Single mutations in a minibinder against a Chitinophagaceae four-helix bundle protein

The target was a four-helix bundle protein from Chitinophagaceae bacterium JS81, and the sequence used may represent one domain of it. The site was a largely helical surface combining aromatic and aliphatic side chains with small polar residues and charged groups. The binder was a helical miniprotein of 75 residues.

Target sequence: MNDFSYKRMIVWQKSMQLTASLYPLINKLPSTENFNLCSQLRRATISVSSNIAEGSARKSGAERARFYTIARSSAIEIDSQLESAVLLRFLKESECELVNGLIMEIFKILSKLIIS

Starting binder sequence: MEVLDLLPEEDAEFIEELLREAAEYWRNGEREEAEAKLNTLVQLVAVMITAEEGGDEEEILEEAKREFYEFLEEN

Here is the predicted structure of the unmutated complex.
């Protein structure tokens, strides 16, 4: 693995942990959600990591903040979609505990990166 | 790309869309930006496939890296 600076970022590492933890939960959703919740969750999950990496590669603070804002918005989308999955009884709230913690940590770190 | 065949079609299409964006950066001389995006996609695909099917994540990662860099060079 190359030793790019974004790999040393805790937020990037947590976004990879989020992917690893979230995908098994997505697979518990009913197949009727393949083009709804499943699609939205997978797309948002990919977007978090991709935009963190893009922001880390930009030299301009404004460009970094732009990409980190997109990543943070995608993390919020995941939170909202998981709330829906719990409300619809596709998942139990207890099953989302680890992922919810990761989402909150990612949100907080990105919020600090956007300001700096 | 053979590694993307292991993903749901919609996921594979989105990853490929992002790879095309990385290829555009690559052609425009934005090599650091292209590589940051590409290597994150490599890691994502390895994690996604491993979470779905298990297997050797490092082996999957090396396969994805080889295929994605080839894609960049060809596009």
């Amino acid at each position: 693995m190359n030793d790019f600076s974004y790999k040393r970022m805790i937020v990037w590492q947590k976004s990879m942990q989020l992917t690893a933890s979230l995908y098994p939960l997505i697979n518990k959703l009913p197949s009727t959600e393949n083009f709804n919740l499943c699609s939205q969750l997978r797309r948002a999950t990919i977007s978090v990591s991709s935009n963190i990496a893009e922001g880390s590669a930009r030299k301009s603070g404004a460009e970094r903040a732009r990409f980190y804002t997109i990543a943070r918005s995608s993390a919020i989308e995941i939170d909202s979609q998981l709330e829906s999955a719990v409300l619809l009884r596709f998942l139990k709230e207890s099953e989302c505990e680890l992922v919810n913690g990761l989402i909150m940590e990612i949100f907080k770190i990105l919020s600090k990166l956007i300001i700096s | 790309m053979e590694v993307l065949d292991l993903l749901p079609e919609e996921d594979a299409e989105f990853i490929e869309e992002l790879l095309r964006e990385a290829a555009e950066y690559w052609r425009n001389g934005e090599r650091e930006e292209a590589e940051a995006k590409l290597n994150t996609l490599v890691q994502l695909v390895a994690v996604m496939i491993t979470a779905e099917e298990g297997g050797d994540e490092e082996e999957i990662l090396e396969e994805a890296k080889r295929e994605f860099y080839e894609f960049l060079e060809e596009n």

In the starting model, binder helix 2 ran past target S39, R42, R43 and I46 and reached E54 and R58. Binder helix 3 lay along target W12, M16, T19, A20 and Y23, and also met I46, S49, A53 and E54. All structures were computed, and every statement about binding rests on a predicted rating of the interface rather than a measurement. Each trial introduced one binder mutation into the template, the best design up to that point, and was compared with it.

Trial 1. E52->D left predicted binding essentially unchanged. Binder E52, in helix 3, formed a hydrogen bond with target N27, and the aspartate made the same bond despite being one methylene shorter. The contact apparently tolerated either length of acidic side chain. The starting design remained the template.

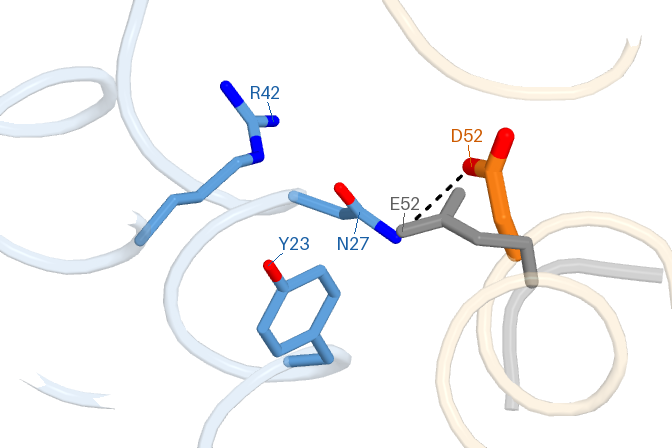
E52->D beside target Y23, N27 and R42, with the old side chain in gray, the new one in orange and target residues in blue. Each close-up shows one of several predicted models, with close polar atoms joined by dashes; only those that persist from model to model count as bonds in the text.

Trial 2. F14->I was strongly disfavored by the calculation. In helix 2, the phenylalanine had rested against target R43 and I46, where a flat ring can cover both an arginine side chain and an aliphatic neighbor. With isoleucine, the binder could not be placed reliably, so there were no new contacts to interpret. This template may have depended on the ring's broader surface, and F14 was kept.

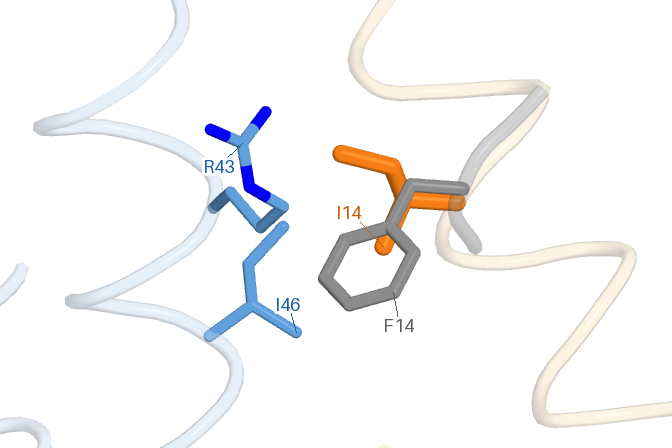
F14->I with target R43 and I46.

Trial 3. E10->N produced a predicted loss. The glutamate in helix 2 had been hydrogen-bonded to target S39, whereas the shorter, neutral asparagine only grazed F35 and S39. Binder E52 gained a salt bridge to target R42, but this did not compensate. The reach or charge of the glutamate was probably useful here, and it was retained.

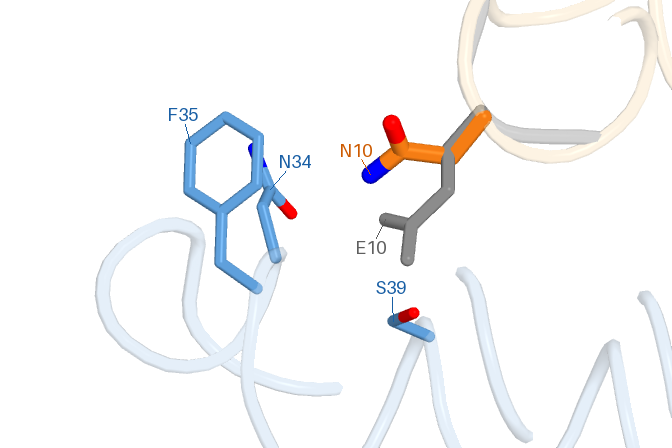
E10->N near target N34, F35 and S39.

Trial 4. E21->D resulted in a large predicted loss. Binder E21, in helix 2, sat close to the like charge of target E54, and the aspartate had no consistent contact with the target. Separating two carboxylates would ordinarily be expected to help, so the contacts did not explain the result. The lower helix propensity of aspartate was one possible cause. The template was unchanged.

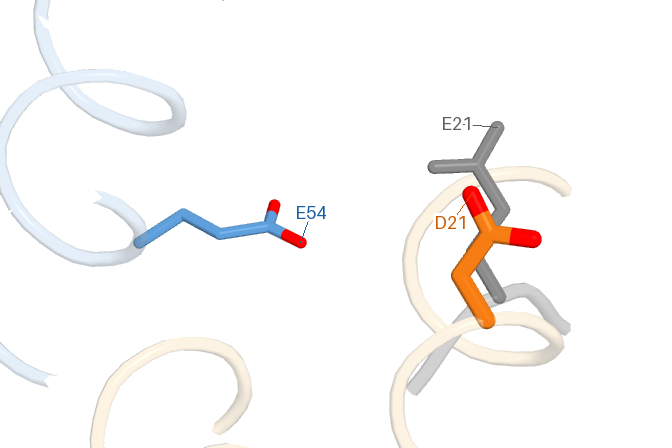
E21->D and target E54.

Trial 5. D11->W was neither favored nor disfavored by the calculation. The helix 2 aspartate had lain against target R42 and formed a salt bridge with it. Tryptophan gave up that charge pair, but spread across Y23, I26, R42 and I46 and hydrogen-bonded to N27. Binder L7 and P8 also came against target Y23, and binder E10 against N34. Meanwhile, binder E10 lost its bond to S39, I15 left I46, and E21 was no longer close to E54. These gains and losses seemed to cancel, and the mutation was not adopted.

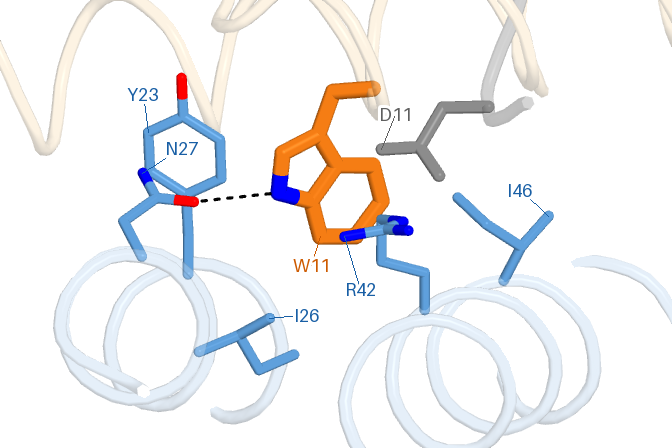
D11->W among target Y23, I26, N27, R42 and I46.

Trial 6. For T40->V, the calculation returned a large predicted loss. The threonine, in helix 3, hydrogen-bonded to target W12 while fitting against S49 and A53. The valine variant yielded no dependable model of the complex. Because valine has nearly the same shape as threonine, with a methyl in place of the hydroxyl, the missing bond to W12 was the likeliest explanation. T40 stayed in the template.

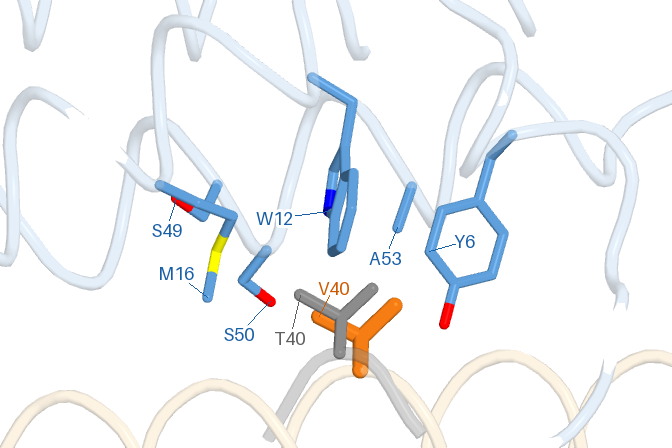
T40->V surrounded by target Y6, W12, M16, S49, S50 and A53.

Trial 7. P8->E was heavily disfavored by the calculation. The proline lay in the loop before helix 2 and made only marginal contact with target R42. Although a glutamate could in principle pair with that arginine, the variant's position on the target was uncertain. So slight an original contact did not account for the loss, and the mutation was discarded.

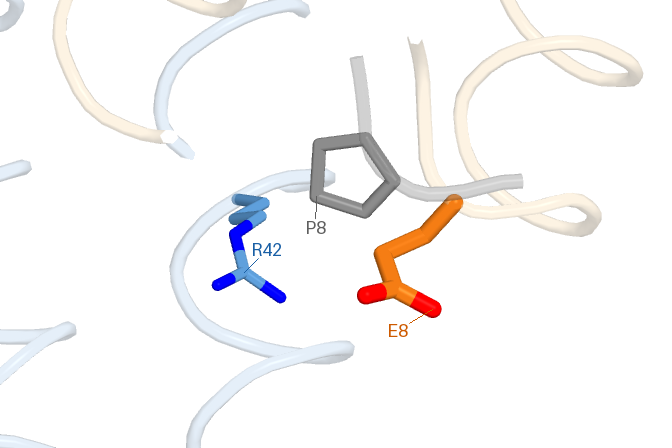
P8->E next to target R42.

Trial 8. V47->I gave a predicted gain. The valine in helix 3 had packed against target T19 and A20, and isoleucine preserved those contacts while extending to M16. Binder A36 also came into contact with target A53. The added methylene probably filled spare room on this mostly nonpolar patch without changing the branched character of the side chain. This variant became the template.

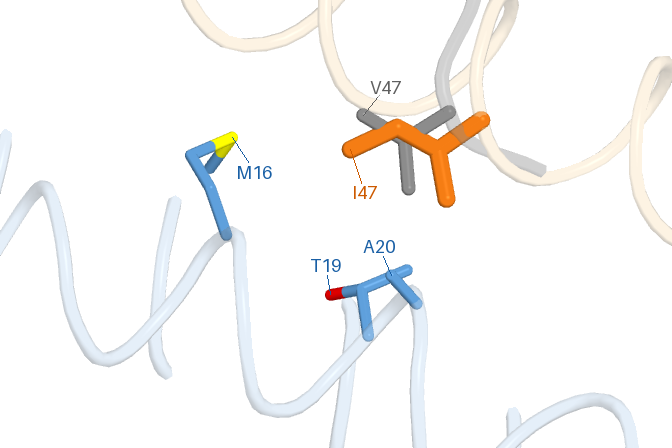
V47->I against target M16, T19 and A20.

Trial 9. F14->I, now on the template carrying I47, led to a large predicted loss. The isoleucine contacted target R43 and I46, as the phenylalanine had. Farther away, however, binder A36 lost contact with target Y6 and A53, and binder K37 no longer packed against E54. The smaller side chain may have altered how this template sat on the target, loosening the start of helix 3. The template kept F14.

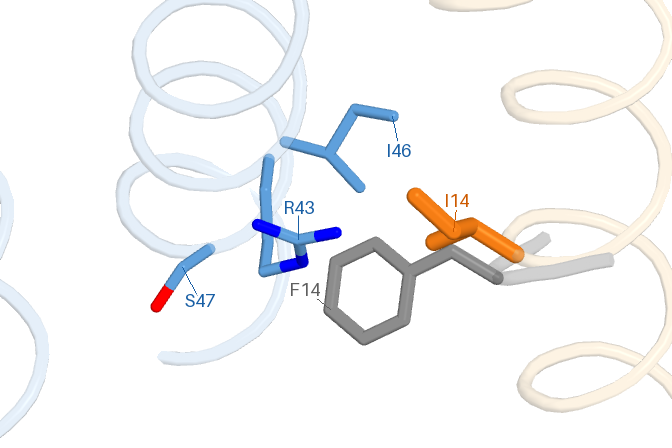
F14->I on the I47 template, with target R43, I46 and S47.

Trial 10. M48->I was strongly favored by the calculation. The methionine in helix 3 had contacted target Y23 and I46, and isoleucine kept both and added T19. Binder D11 also settled against target Y23 and I46, while the contact between binder A36 and target A53 disappeared. A compact, branched side chain plausibly fitted this hydrophobic patch better than the long, flexible methionine and let helix 2 approach more closely. The design with both I47 and I48 became the template.

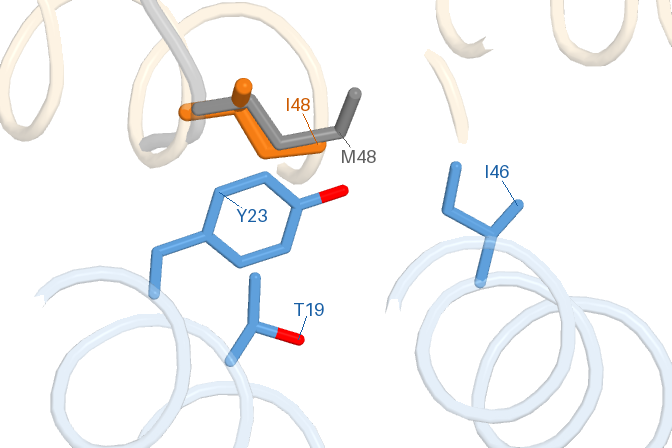
M48->I against target T19, Y23 and I46.

Trial 11. L44->H brought a large predicted loss. The leucine in helix 3 was set among target M16, T19, I46 and S49. Histidine still contacted M16, T19 and I46, reached T45 and hydrogen-bonded to S49. Elsewhere, binder E30 gained a salt bridge to R58, A36 touched A53 and K37 bonded to S50, but binder D11 lost its packing on I46 and both its packing and hydrogen bond with Y23. A polar ring was probably a poor fit for this largely nonpolar pocket, despite the new interactions. L44 was retained.

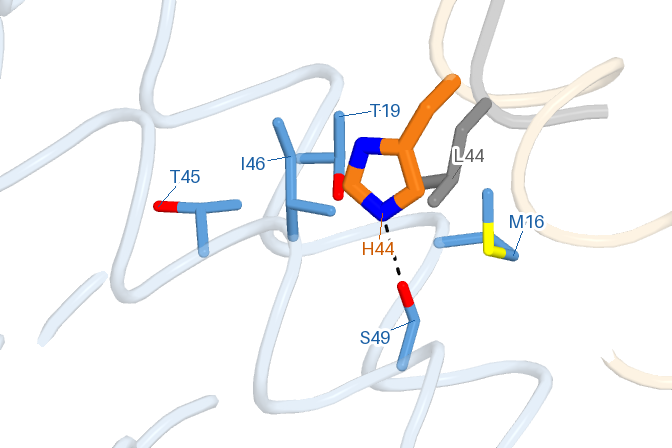
L44->H among target M16, T19, T45, I46 and S49.

Trial 12. P8->D made no appreciable difference to predicted binding. Whereas the loop proline had only brushed target R42, the aspartate lay against it and formed a salt bridge. Binder D11 lost its contact with target I46, which may have offset any benefit. The result argued against a general intolerance of acidic residues here, although both side-chain length and template differed from trial 7. The template kept its proline.

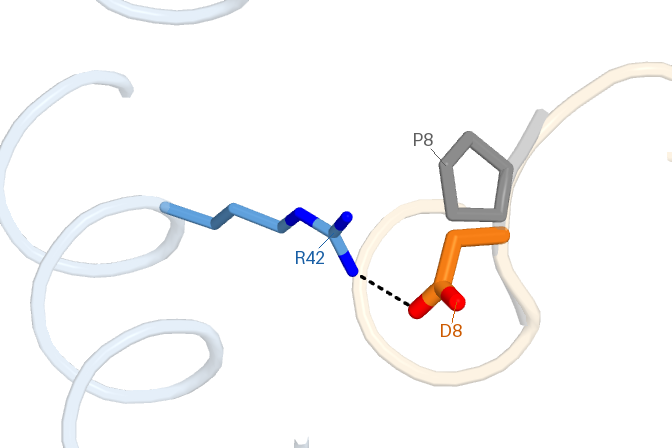
P8->D next to target R42.

Trial 13. With E35->D, the calculation showed neither a gain nor a loss. Both side chains, near the start of helix 3, rested on F4 in a target loop, and the variant added a hydrogen bond from binder K37 to target S50. The contact with F4 seemed not to require the longer side chain. The mutation was not carried forward.

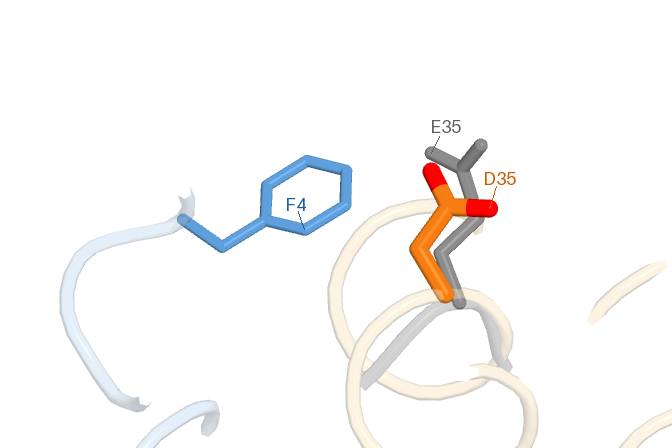
E35->D beside target F4.

Trial 14. L18->N was sharply disfavored by the calculation. The helix 2 leucine had made only light contact with target I46 and S50. Asparagine hydrogen-bonded to S50, as did binder K37, while binder D11 lost contact with I46. Leucine may have supported the binder's own helix packing or shielded the neighboring hydrophobic surface, roles to which asparagine is poorly suited. The template was left as it was.

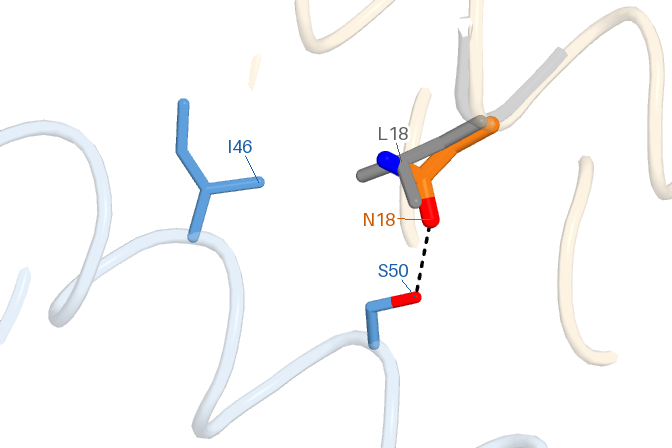
L18->N near target I46 and S50.

Trial 15. F14->I, on the template carrying I47 and I48, was about neutral in the calculation. Isoleucine took over the ring's contacts with target R43 and I46. Binder E10 gained packing against S39 and K37 a bond to S50, while binder E35 and A36 lost contact with target F4 and Y6, respectively. The template differed from that of trial 9 only by M48->I, suggesting that the better fit at position 48 had reduced the dependence on the ring. With no gain from the mutation, F14 was kept.

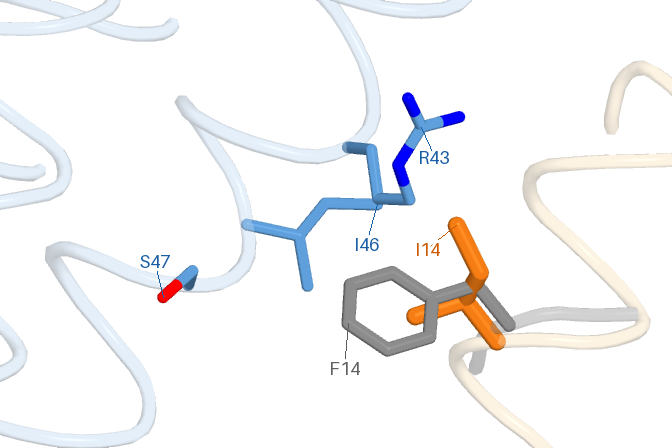
F14->I on the I47 and I48 template, with target R43, I46 and S47.

Trial 16. I47->E incurred a large predicted loss. The helix 3 isoleucine had covered target M16, T19 and A20, and with glutamate no reliable binding arrangement emerged. A carboxylate on that patch would presumably have to shed water without finding a compensating charge. This agreed with the preference for greater nonpolar bulk in trial 8, and I47 was retained.

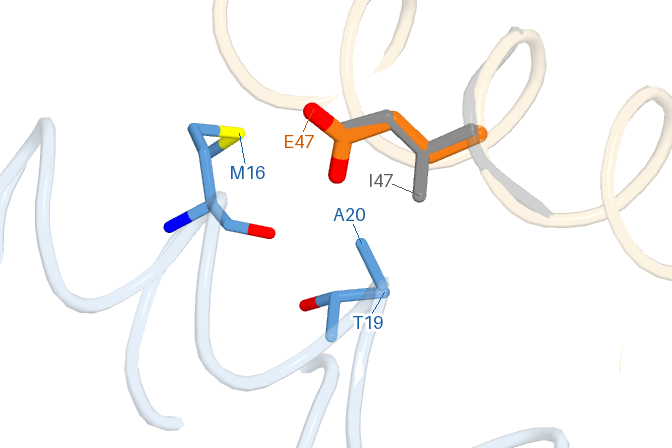
I47->E, with the variant laid onto the template's pose, beside target M16, T19 and A20.

Trial 17. Q43->N left the prediction about level with the template. Binder Q43, in helix 3, lay against target W12 and M16, and the shorter asparagine reached only W12. The contact with M16 from this position therefore appeared to contribute little. The mutation was not adopted.

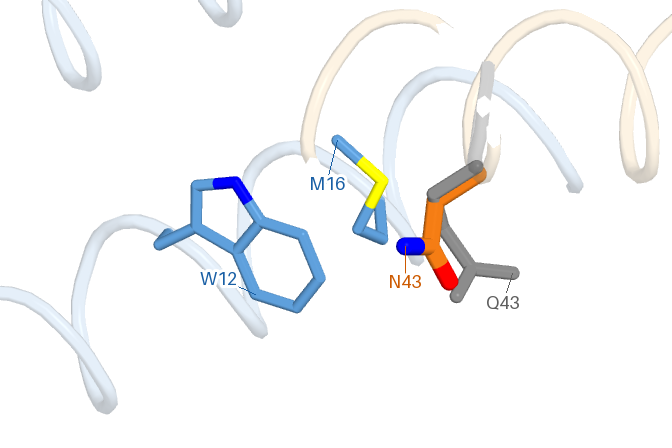
Q43->N with target W12 and M16.

The best design overall was that of trial 10, which carried V47->I and M48->I. It showed a large predicted gain over the starting design, and its interface was modelled with confidence.

Final binder sequence: MEVLDLLPEEDAEFIEELLREAAEYWRNGEREEAEAKLNTLVQLVAIIITAEEGGDEEEILEEAKREFYEFLEEN

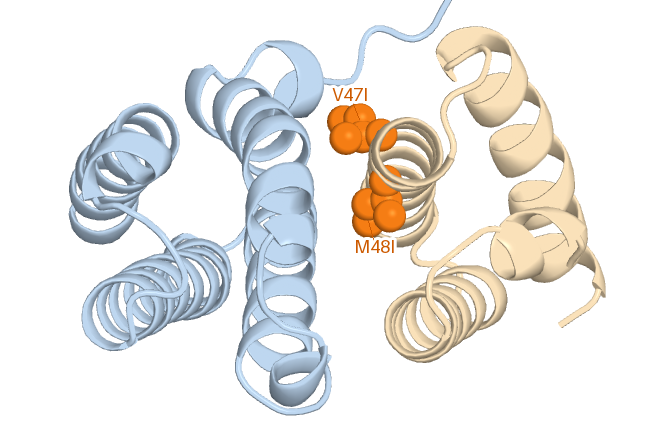
The final complex, with the target in pale blue, the binder in pale orange and the side chains that differ from the start as orange spheres.

For this target, the predictions favored close aliphatic packing by binder helix 3 on the surface formed by target M16, T19, A20, Y23 and I46, with leucine at binder position 44 and isoleucine at 47 and 48. Beside that patch, they favored threonine at 40, whose hydroxyl bonded to target W12. On helix 2, they preferred glutamate at 10 for its bond to target S39, leucine at 18 and, for less evident reasons, glutamate at 21. Phenylalanine at 14, against target R43 and I46, was the safer choice, since isoleucine matched it only once I48 was present.

Binder positions 35, 43 and 52 tolerated shorter side chains of the same chemistry, and position 11 accepted aspartate or tryptophan. Binder Y25 and K37 engaged target E54 in the final model, but were never varied. The predictions advised against polar or charged replacements at 18, 44 and 47, removal of the hydroxyl at 40, and glutamate at 8 in the starting design. New hydrogen bonds and salt bridges were not sufficient for a predicted gain, which came only from refitting side chains that were already hydrophobic.